Side-chain substitutions in a nanobody modelled against UPF0235 protein ENG10_03385

The site on UPF0235 protein ENG10_03385, from a Candidatus Bathyarchaeota archaeon, posed a problem of mixed chemistry: nonpolar strand residues lay among charged side chains and polar loops. A binder had to cover the former without stranding the latter. All structures and changes in binding described here were computed, not measured.

Target sequence: MKNSECAVSIKETKEGTIIKVYVKPKSKRFSIKFENNEIIVHCTEPPIKGRANREIEKKLSKIFKVKTIILSGHSSQHKYILIQGLSFEKVKHVLSNFESKGRTVSS

Starting nanobody: QVQLVESGGGLVQAGGSLTLSCVASGRGFSIRPMGWFRQAPGKEREFVAAINPFGDDTNYADSVKGRFTISRDDAKNTVYLQMNSLKPEETAVYYCAAQKLGAGPFTLSTVAYWGQGTQVTVSS

Structure prediction before any mutation:
């Protein structure tokens, strides 16, 4: 993940780090990818009655091991999500490790 | 536990411009959607503009699109409303608002914190 892509999609605040994501629902598995200055979240639930939103918050909270909250974009594929209490660098590190593991998990 | 203080209101001639500021104190400004509402005498408080925490998504009431611009400066904990081509019917008290975390649309019912308001008077 390039530094310029991080700056466009990741913003550190005093309360934690906000990430801007593009959500692709109804995928075969939950995954995170980086394309063209975007963080793309593939989730398995359909985008109805908040199901995709609940899955995203649940899965991201497990990945980051802190509370995550969708701050805006609840009815949009573009969502803004607070990763509570983590710095820009920690969030960047976790995202980079998860993407690598998702693409290369064979062990 | 966010306190909001508006400033920049005053008297302006129709067709003129005015910039409102809203300074937030306390915690949580940077993660909240912020907005402006206004209330003319005898009328209900109405939505004017909103901006998301990232600063890249804005919404405006139809009556002000193209004339008003909302922006935020998180380093200064400040939200701005630039008002151009003002009309007499825009005379009102303008209120800064911070939205509840995790709320959907920015409406009166989803506001968590209000400022005290600043008077804008547009004379013909």
């Amino acid at each position: 993940m390039k530094n310029s892509e991080c700056a466009v999609s990741i913003k550190e605040t005093k309360e934690g780090t906000i990430i801007k994501v593009y959500v692709k629902p109804k995928s075969k598995r939950f995954s995170i990818k980086f394309e063209n200055n975007e963080i793309i979240v593939h989730c398995t639930e359909p985008p109805i009655k908040g199901r995709a939103n609940r899955e995203i918050e649940k899965k991201l909270s497990k990945i980051f091991k802190v509370k995550t909250i969708i701050l805006s974009g609840h009815s949009s594929q573009h969502k803004y999500i607070l990763i509570q209490g983590l710095s820009f660098e920690k969030v960047k590190h976790v995202l980079s490790n998860f993407e690598s593991k998702g693409r290369t998990v064979s062990s | 536990q966010v306190q909001l203080v508006e400033s920049g209101g005053g008297l302006v001639q129709a067709g003129g411009s005015l910039t409102l500021s809203c300074v937030a104190s306390g915690r949580g400004f940077s993660i909240r959607p912020m907005g402006w509402f206004r209330q003319a005498p005898g009328k209900e408080r109405e939505f004017v503009a909103a901006i998301n925490p990232f600063g890249d998504d804005t919404n405006y009431a139809d009556s002000v699109k193209g004339r008003f611009t909302i922006s935020r400066d998180d380093a200064k904990n400040t939200v701005y409303l630039q008002m151009n081509s003002l009309k007499p019917e825009e005379t009102a008290v303008y209120y800064c608002a911070a939205q509840k975390l995790g709320a959907g649309p920015f409406t009166l019912s989803t506001v968590a914190y209000w400022g005290q308001g600043t008077q804008v008077t547009v004379s013909s």

Numbering runs sequentially along each chain, without an antibody scheme, and all substitutions were in the binder. Initially, binder Ile31 in CDR1 lay against target Thr13, Glu15 and Leu82, while Phe54 in CDR2 covered target residues 8 to 11, Ile18 and Tyr80. Binder Asp56 and Asp74 formed salt bridges with target Lys20 and Lys11, respectively, and the backbone of Gly102 in CDR3 hydrogen-bonded to target His74. This sequence was the first working design.

In the first trial, I31Y+F54E+G104S was predicted to underperform the working design. The binder adopted a different pose, with Tyr31 against target Ile18, Leu71 and Tyr80, and Glu54 hydrogen-bonding around target Gly73 and His74. Ser104 found no stable partner. The new polar bonds apparently did not repay the loss of the broad phenylalanine contact.

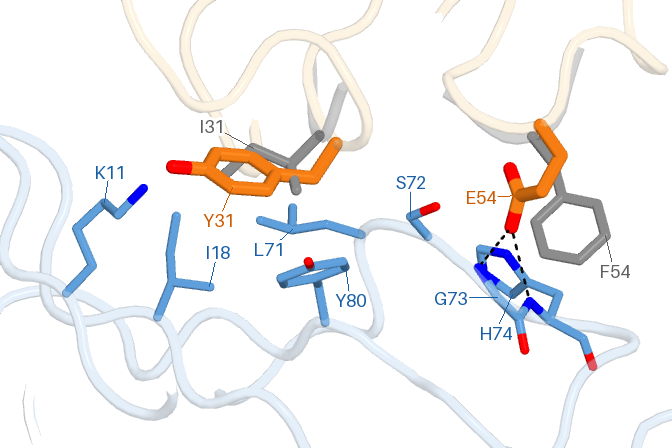
F54E and I31Y near target Ile18, Leu71, His74 and Tyr80, with the old binder laid onto the new pose (old side chains gray, new orange, target blue). Here and below, any dashes link polar atoms that lie close in one sampled model; the description keeps to bonds found in a majority of the models.

With R27I+G28Y+I31R, the binder ranked far below the working design in predicted binding. In CDR1, Ile27 made no lasting contact and Tyr28 rested on target Glu15, replacing a backbone hydrogen bond. Arg31 reached target Leu71 and Leu82 but left Thr13 and Glu15. A charge beside these leucines was probably costly, as was the approach of binder Arg72 to target Lys11.

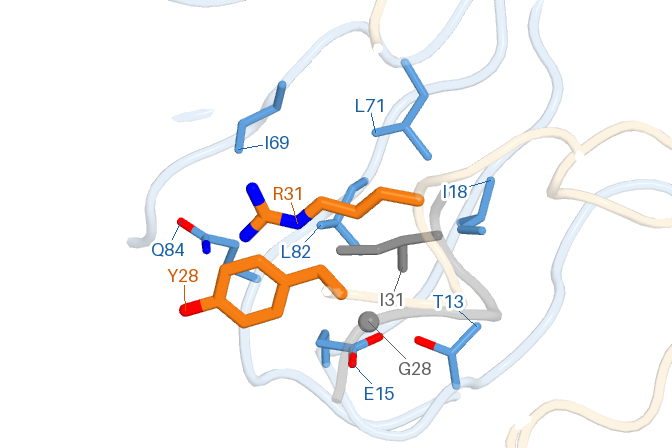
I31R and G28Y near target Thr13, Glu15, Leu71 and Leu82.

For predicted binding, I31F+P53R+G104K was very harmful. The variant could not be placed reliably, so its contacts were unknown. Binder Ile31 and Pro53 had both fitted against the target, the proline on Leu71, and larger replacements may have crowded the interface.

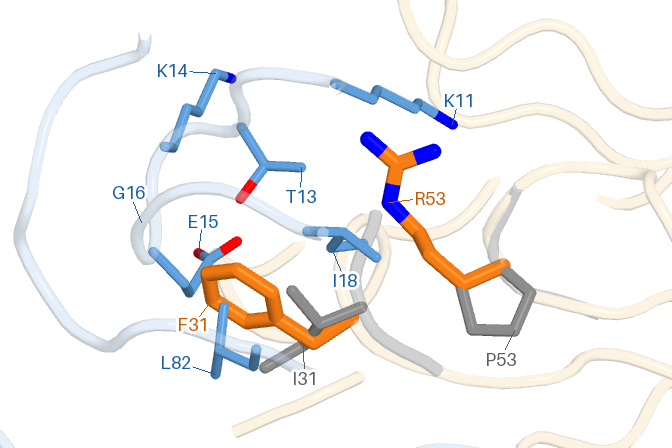
I31F and P53R near target Lys11, Thr13, Glu15 and Leu82, with the variant laid onto the earlier pose.

Swapping in S30D+P33N+G102D was expected to give a stronger binder. In CDR1, Asp30 kept the contact with target Thr13 and added a hydrogen bond to the Lys14 backbone, while Asn33 bonded to the backbone of target Leu71, which proline had only grazed. Asp102 met target Ile69 and bonded to His74, although it lay near the like-charged Glu57. The added bonds plausibly outweighed this repulsion and the loss of binder Gly28's bond to target Glu15. The variant became the working design.

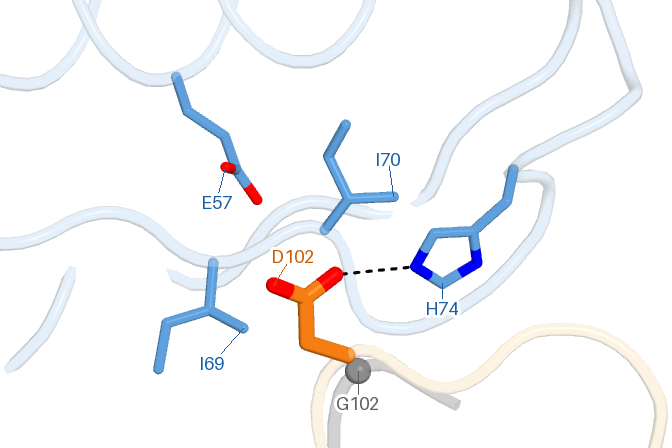
G102D near target Glu57, Ile69, Ile70 and His74.

The next trial, G28T+D30S+N33T, roughly matched the working design in the prediction and was not retained. Both new CDR1 bonds to the target backbone disappeared, and Thr28 only brushed target Glu15. The contacts did not explain this tolerance, which cautioned against crediting those bonds alone for the preceding gain.

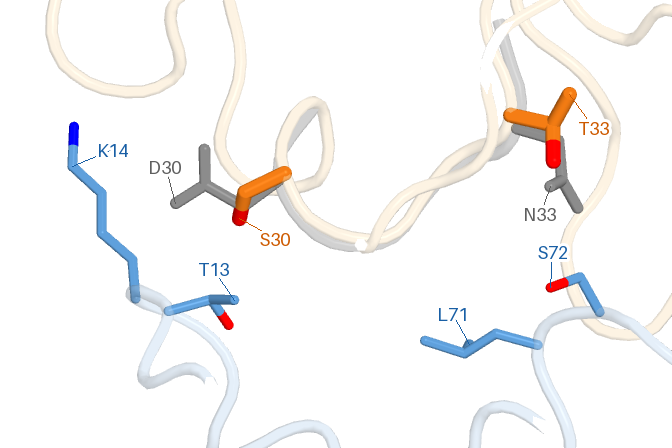
D30S and N33T near target Thr13, Lys14, Leu71 and Ser72.

With D102G+A103L, predicted binding fell below that of the working design. Removing the CDR3 aspartate relieved the repulsion from target Glu57 but sacrificed the Ile69 contact and the His74 hydrogen bond. Leu103 merely skimmed target Leu71 and His74, apparently offering little in exchange.

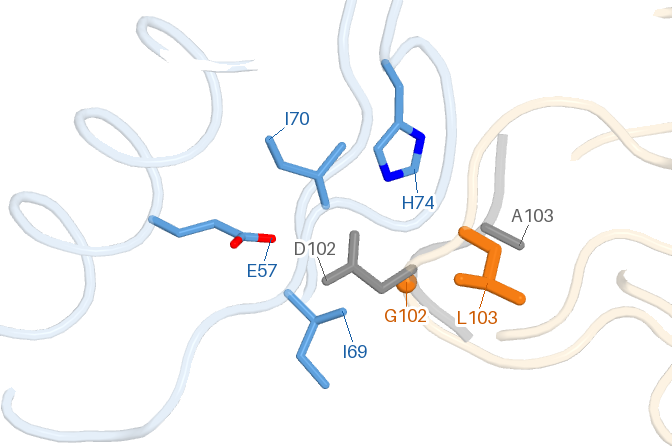
D102G and A103L near target Glu57, Ile69, Ile70 and His74.

G28N+P53A+G104F was essentially inconsequential for predicted binding and was set aside. Ala53 kept the backbone bond to target Lys11 but lost proline's contact with Leu71, and Phe104 hardly reached target His74. Gains elsewhere may have compensated: Asn28 settled on target Glu15, Asp30 formed a salt bridge with target Lys14, and the Phe54 backbone bonded to target Lys11.

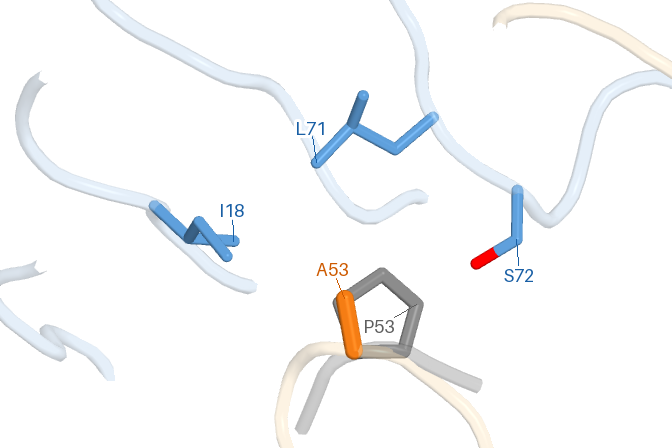
P53A near target Ile18, Leu71 and Ser72.

Introducing G28T+L101P+D102G was predicted to strengthen binding, and this variant became the working design. Thr28 lay against target Glu15, whose neighbor Lys14 gained a backbone bond from binder Arg27 and a salt bridge with Asp30. Gly102 avoided the repulsion from target Glu57 and this time bonded to His74 through its backbone. Pro101, like the leucine before it, scarcely contacted target Leu71, but may have steadied CDR3. Since D102G had also appeared in a losing trial, its effect probably depended on its companions.

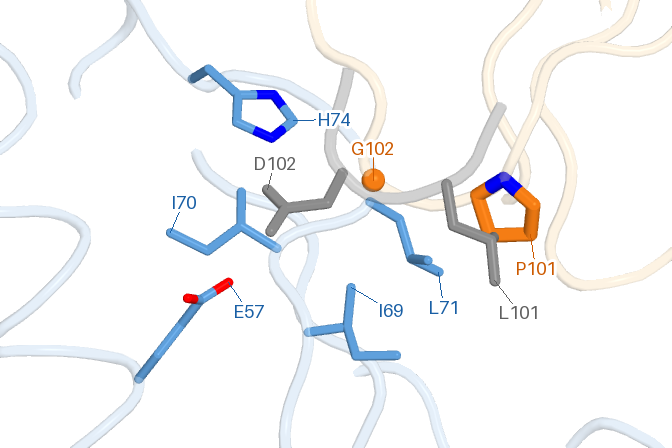
D102G and L101P near target Glu57, Leu71 and His74.

I31V+G102L was computed to underperform the working design by a wide margin. The shorter Val31 touched target Leu71 but lost Thr13, and Leu102 gave up the His74 bond for glancing contacts. Binder Thr28, Asn33 and Pro53 also lost interactions, suggesting a disturbance across several loops that a few new contacts did not offset.

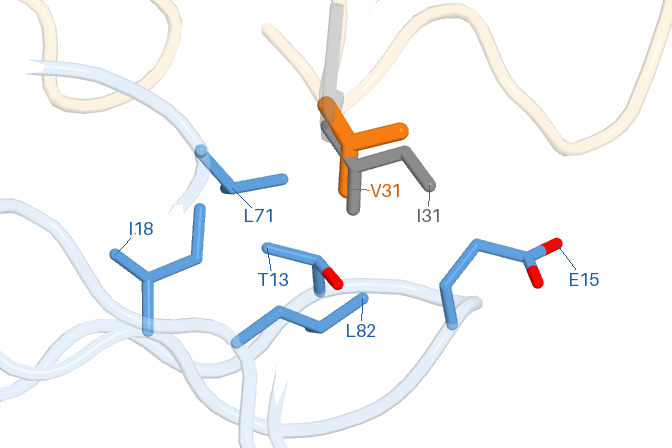
I31V near target Thr13, Glu15, Leu71 and Leu82.

With T28Y+G104N, the binder ranked above the working design in predicted binding and replaced it. Tyr28 offered a broader surface to target Glu15, and Asn104 rested against target His74, which glycine had barely reached. The Phe54 backbone gained a bond to target Lys11, while Arg27 lost its bond to target Lys14. Fuller coverage at both edges of the site was a plausible cause.

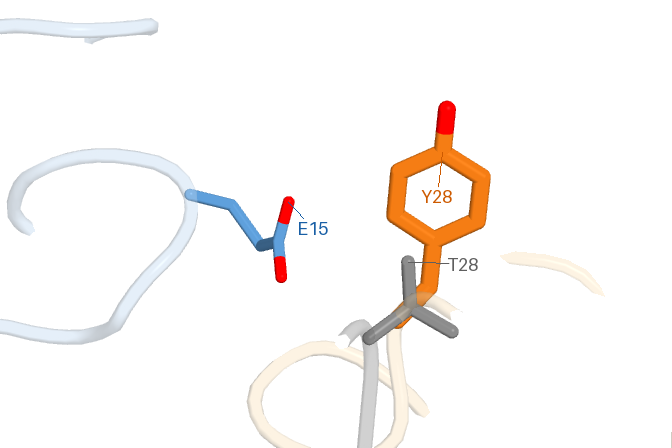
T28Y beside target Glu15.

For modelled binding, D30N+I31T+N104E was strongly detrimental. Asn30 lost both the salt bridge and the backbone bond to target Lys14. Thr31 left target Thr13 and brought a hydroxyl toward Leu71 and Leu82, and binder Asn33 lost its hydrogen bond. Glu104 made new bonds around target Gly73 and His74, but these apparently could not make up for the weakened CDR1.

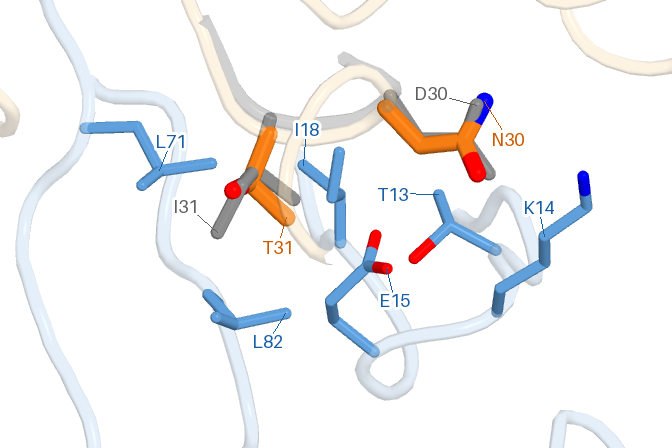
I31T and D30N near target Thr13, Lys14, Leu71 and Leu82.

Swapping in Y28L+F54Y+G55T was expected to leave a much weaker binder, and no dependable pose emerged. Binder Phe54 had been surrounded by target residues including Ile18, Lys20 and Tyr80, perhaps leaving no room for a hydroxyl. Alternatively, Gly55, which had no stable target contact, may have allowed a CDR2 turn that threonine disfavored.

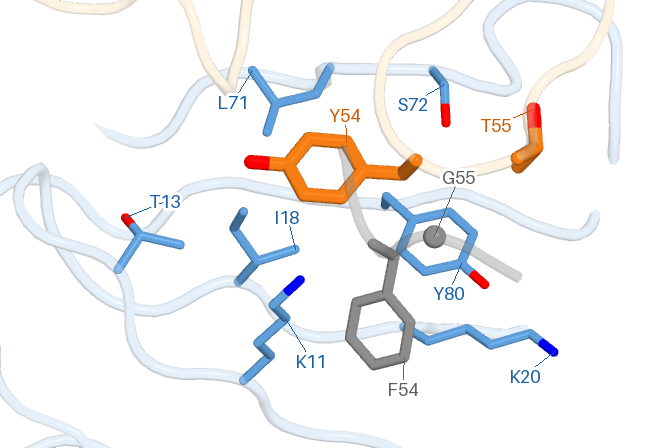
F54Y and G55T near target Lys11, Ile18, Lys20 and Tyr80.

D30S+I31L+N104Q fell far short of the working design in the prediction. Gln104 preserved the contact with target His74, but Ser30 lost both links to target Lys14. Leu31 lost target Thr13, as valine and threonine had, suggesting that isoleucine's shape mattered as well as its nonpolar character.

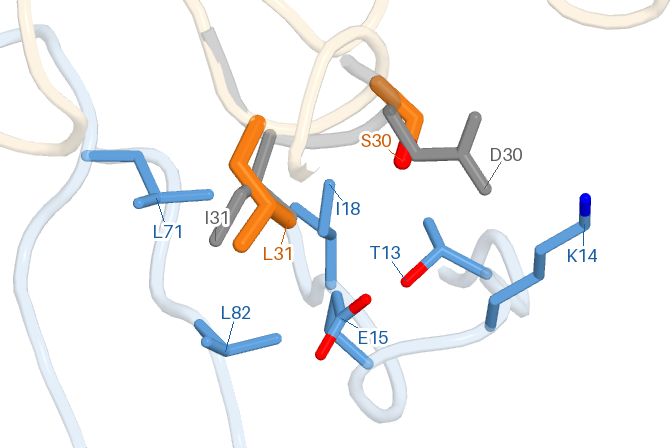
I31L and D30S near target Thr13, Lys14, Glu15 and Leu82.

With D30R+N52G, predicted binding ranked far below that of the working design. Arg30 still touched target Thr13, but a positive side chain could not replace aspartate as the partner of target Lys14. In CDR2, Gly52 gave up faint contacts with target Ser72 and Tyr80, and the Phe54 backbone lost its bond to target Lys11, possibly because the loop had loosened.

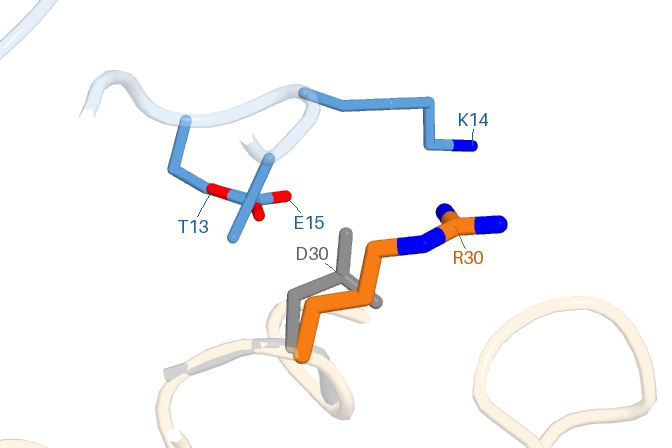
D30R near target Thr13, Lys14 and Glu15.

Y28S+N33I+G55S was predicted to be very damaging to binding. Ser28 hardly reached target Glu15, Ile33 had no polar side chain to bond with the target Leu71 backbone, and Ser55 found no partner. Binder Asp30, Pro53 and Phe54 each lost an interaction too, consistent with poorer seating of both CDR1 and CDR2.

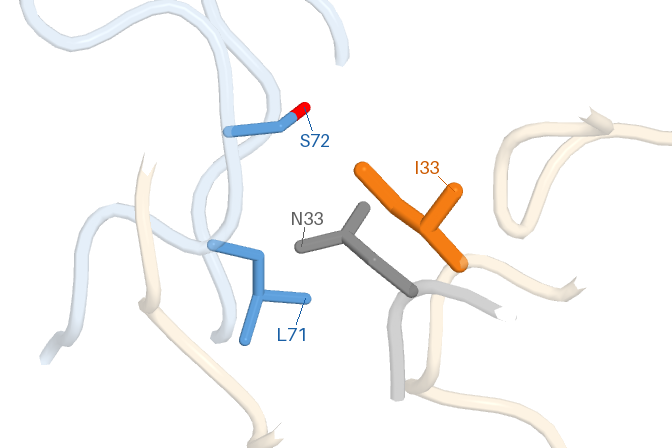
N33I near target Leu71 and Ser72.

Introducing Y28N+F54D+G102F was expected to weaken binding greatly. Modelling gave no trustworthy arrangement of the complex. A small, charged aspartate seemed ill suited to the largely nonpolar target surface under binder Phe54, although lost coverage of target Glu15 or added bulk near His74 could also have contributed.

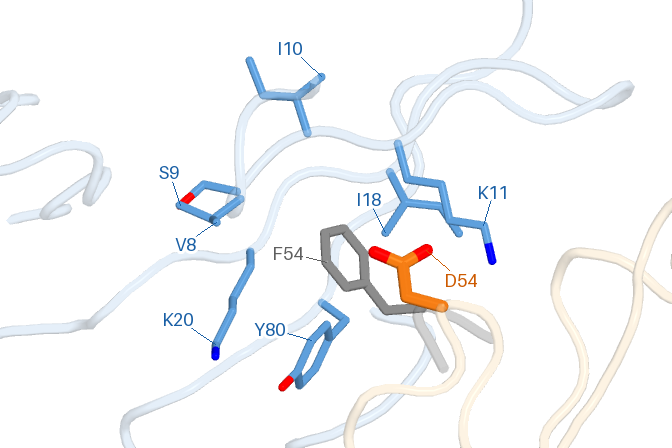
F54D near target Val8, Ile10, Ile18 and Tyr80, with the variant laid onto the earlier pose.

I31M+F54E was predicted to underperform the working design severely, again without a credible pose. It replaced both main nonpolar contacts, exchanging a branched side chain for a flexible one and an aromatic ring for a carboxylate. Their separate costs could not be resolved.

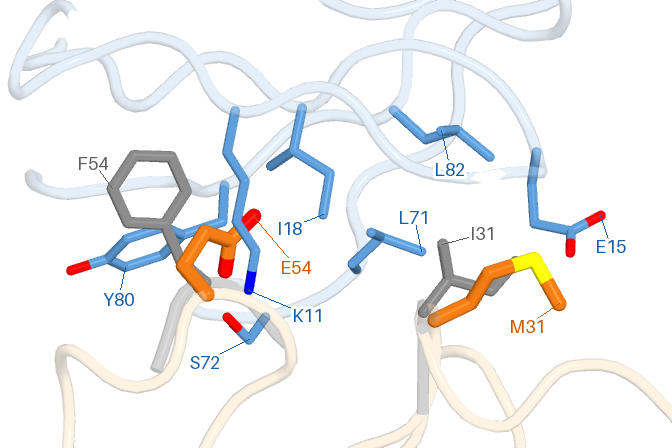
F54E and I31M near target Ile18, Leu71, Tyr80 and Leu82, with the variant laid onto the earlier pose.

The best design overall carried G28Y+S30D+P33N+L101P+G104N. It had a confidently modelled interface and was predicted to bind far better than the starting nanobody.

Final nanobody: QVQLVESGGGLVQAGGSLTLSCVASGRYFDIRNMGWFRQAPGKEREFVAAINPFGDDTNYADSVKGRFTISRDDAKNTVYLQMNSLKPEETAVYYCAAQKPGANPFTLSTVAYWGQGTQVTVSS

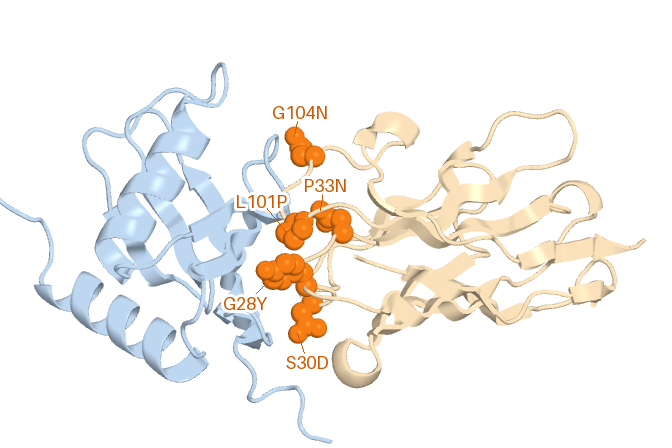
The final complex, with the target pale blue, the binder pale orange and side chains differing from the start shown as orange spheres.

Because substitutions were always combined, preferences at single positions remained inferences. The predictions favored a nonpolar core, with binder Phe54 over the target strands around Ile18 and Tyr80, and Ile31 spanning target Thr13, Glu15, Leu71 and Leu82. Every variant that altered either residue fared worse. Around this core, the favored design placed binder carboxylates against target lysines: Asp30 with Lys14, and the never-varied Asp56 and Asp74 with Lys20 and Lys11. It also used Asn33 to bond with the target Leu71 backbone, although one variant lacking both Asp30 and Asn33 held level.

At the edges, the predictions favored binder Tyr28 against target Glu15, and a CDR3 with Pro101, Gly102 and Asn104 beside target His74. They argued against charge at binder positions 31 and 54, arginine at 30 or 53, bulky nonpolar residues at 102, and replacing Gly55. Extra hydrogen bonds near target His74 did not rescue predicted binding when the core had been altered.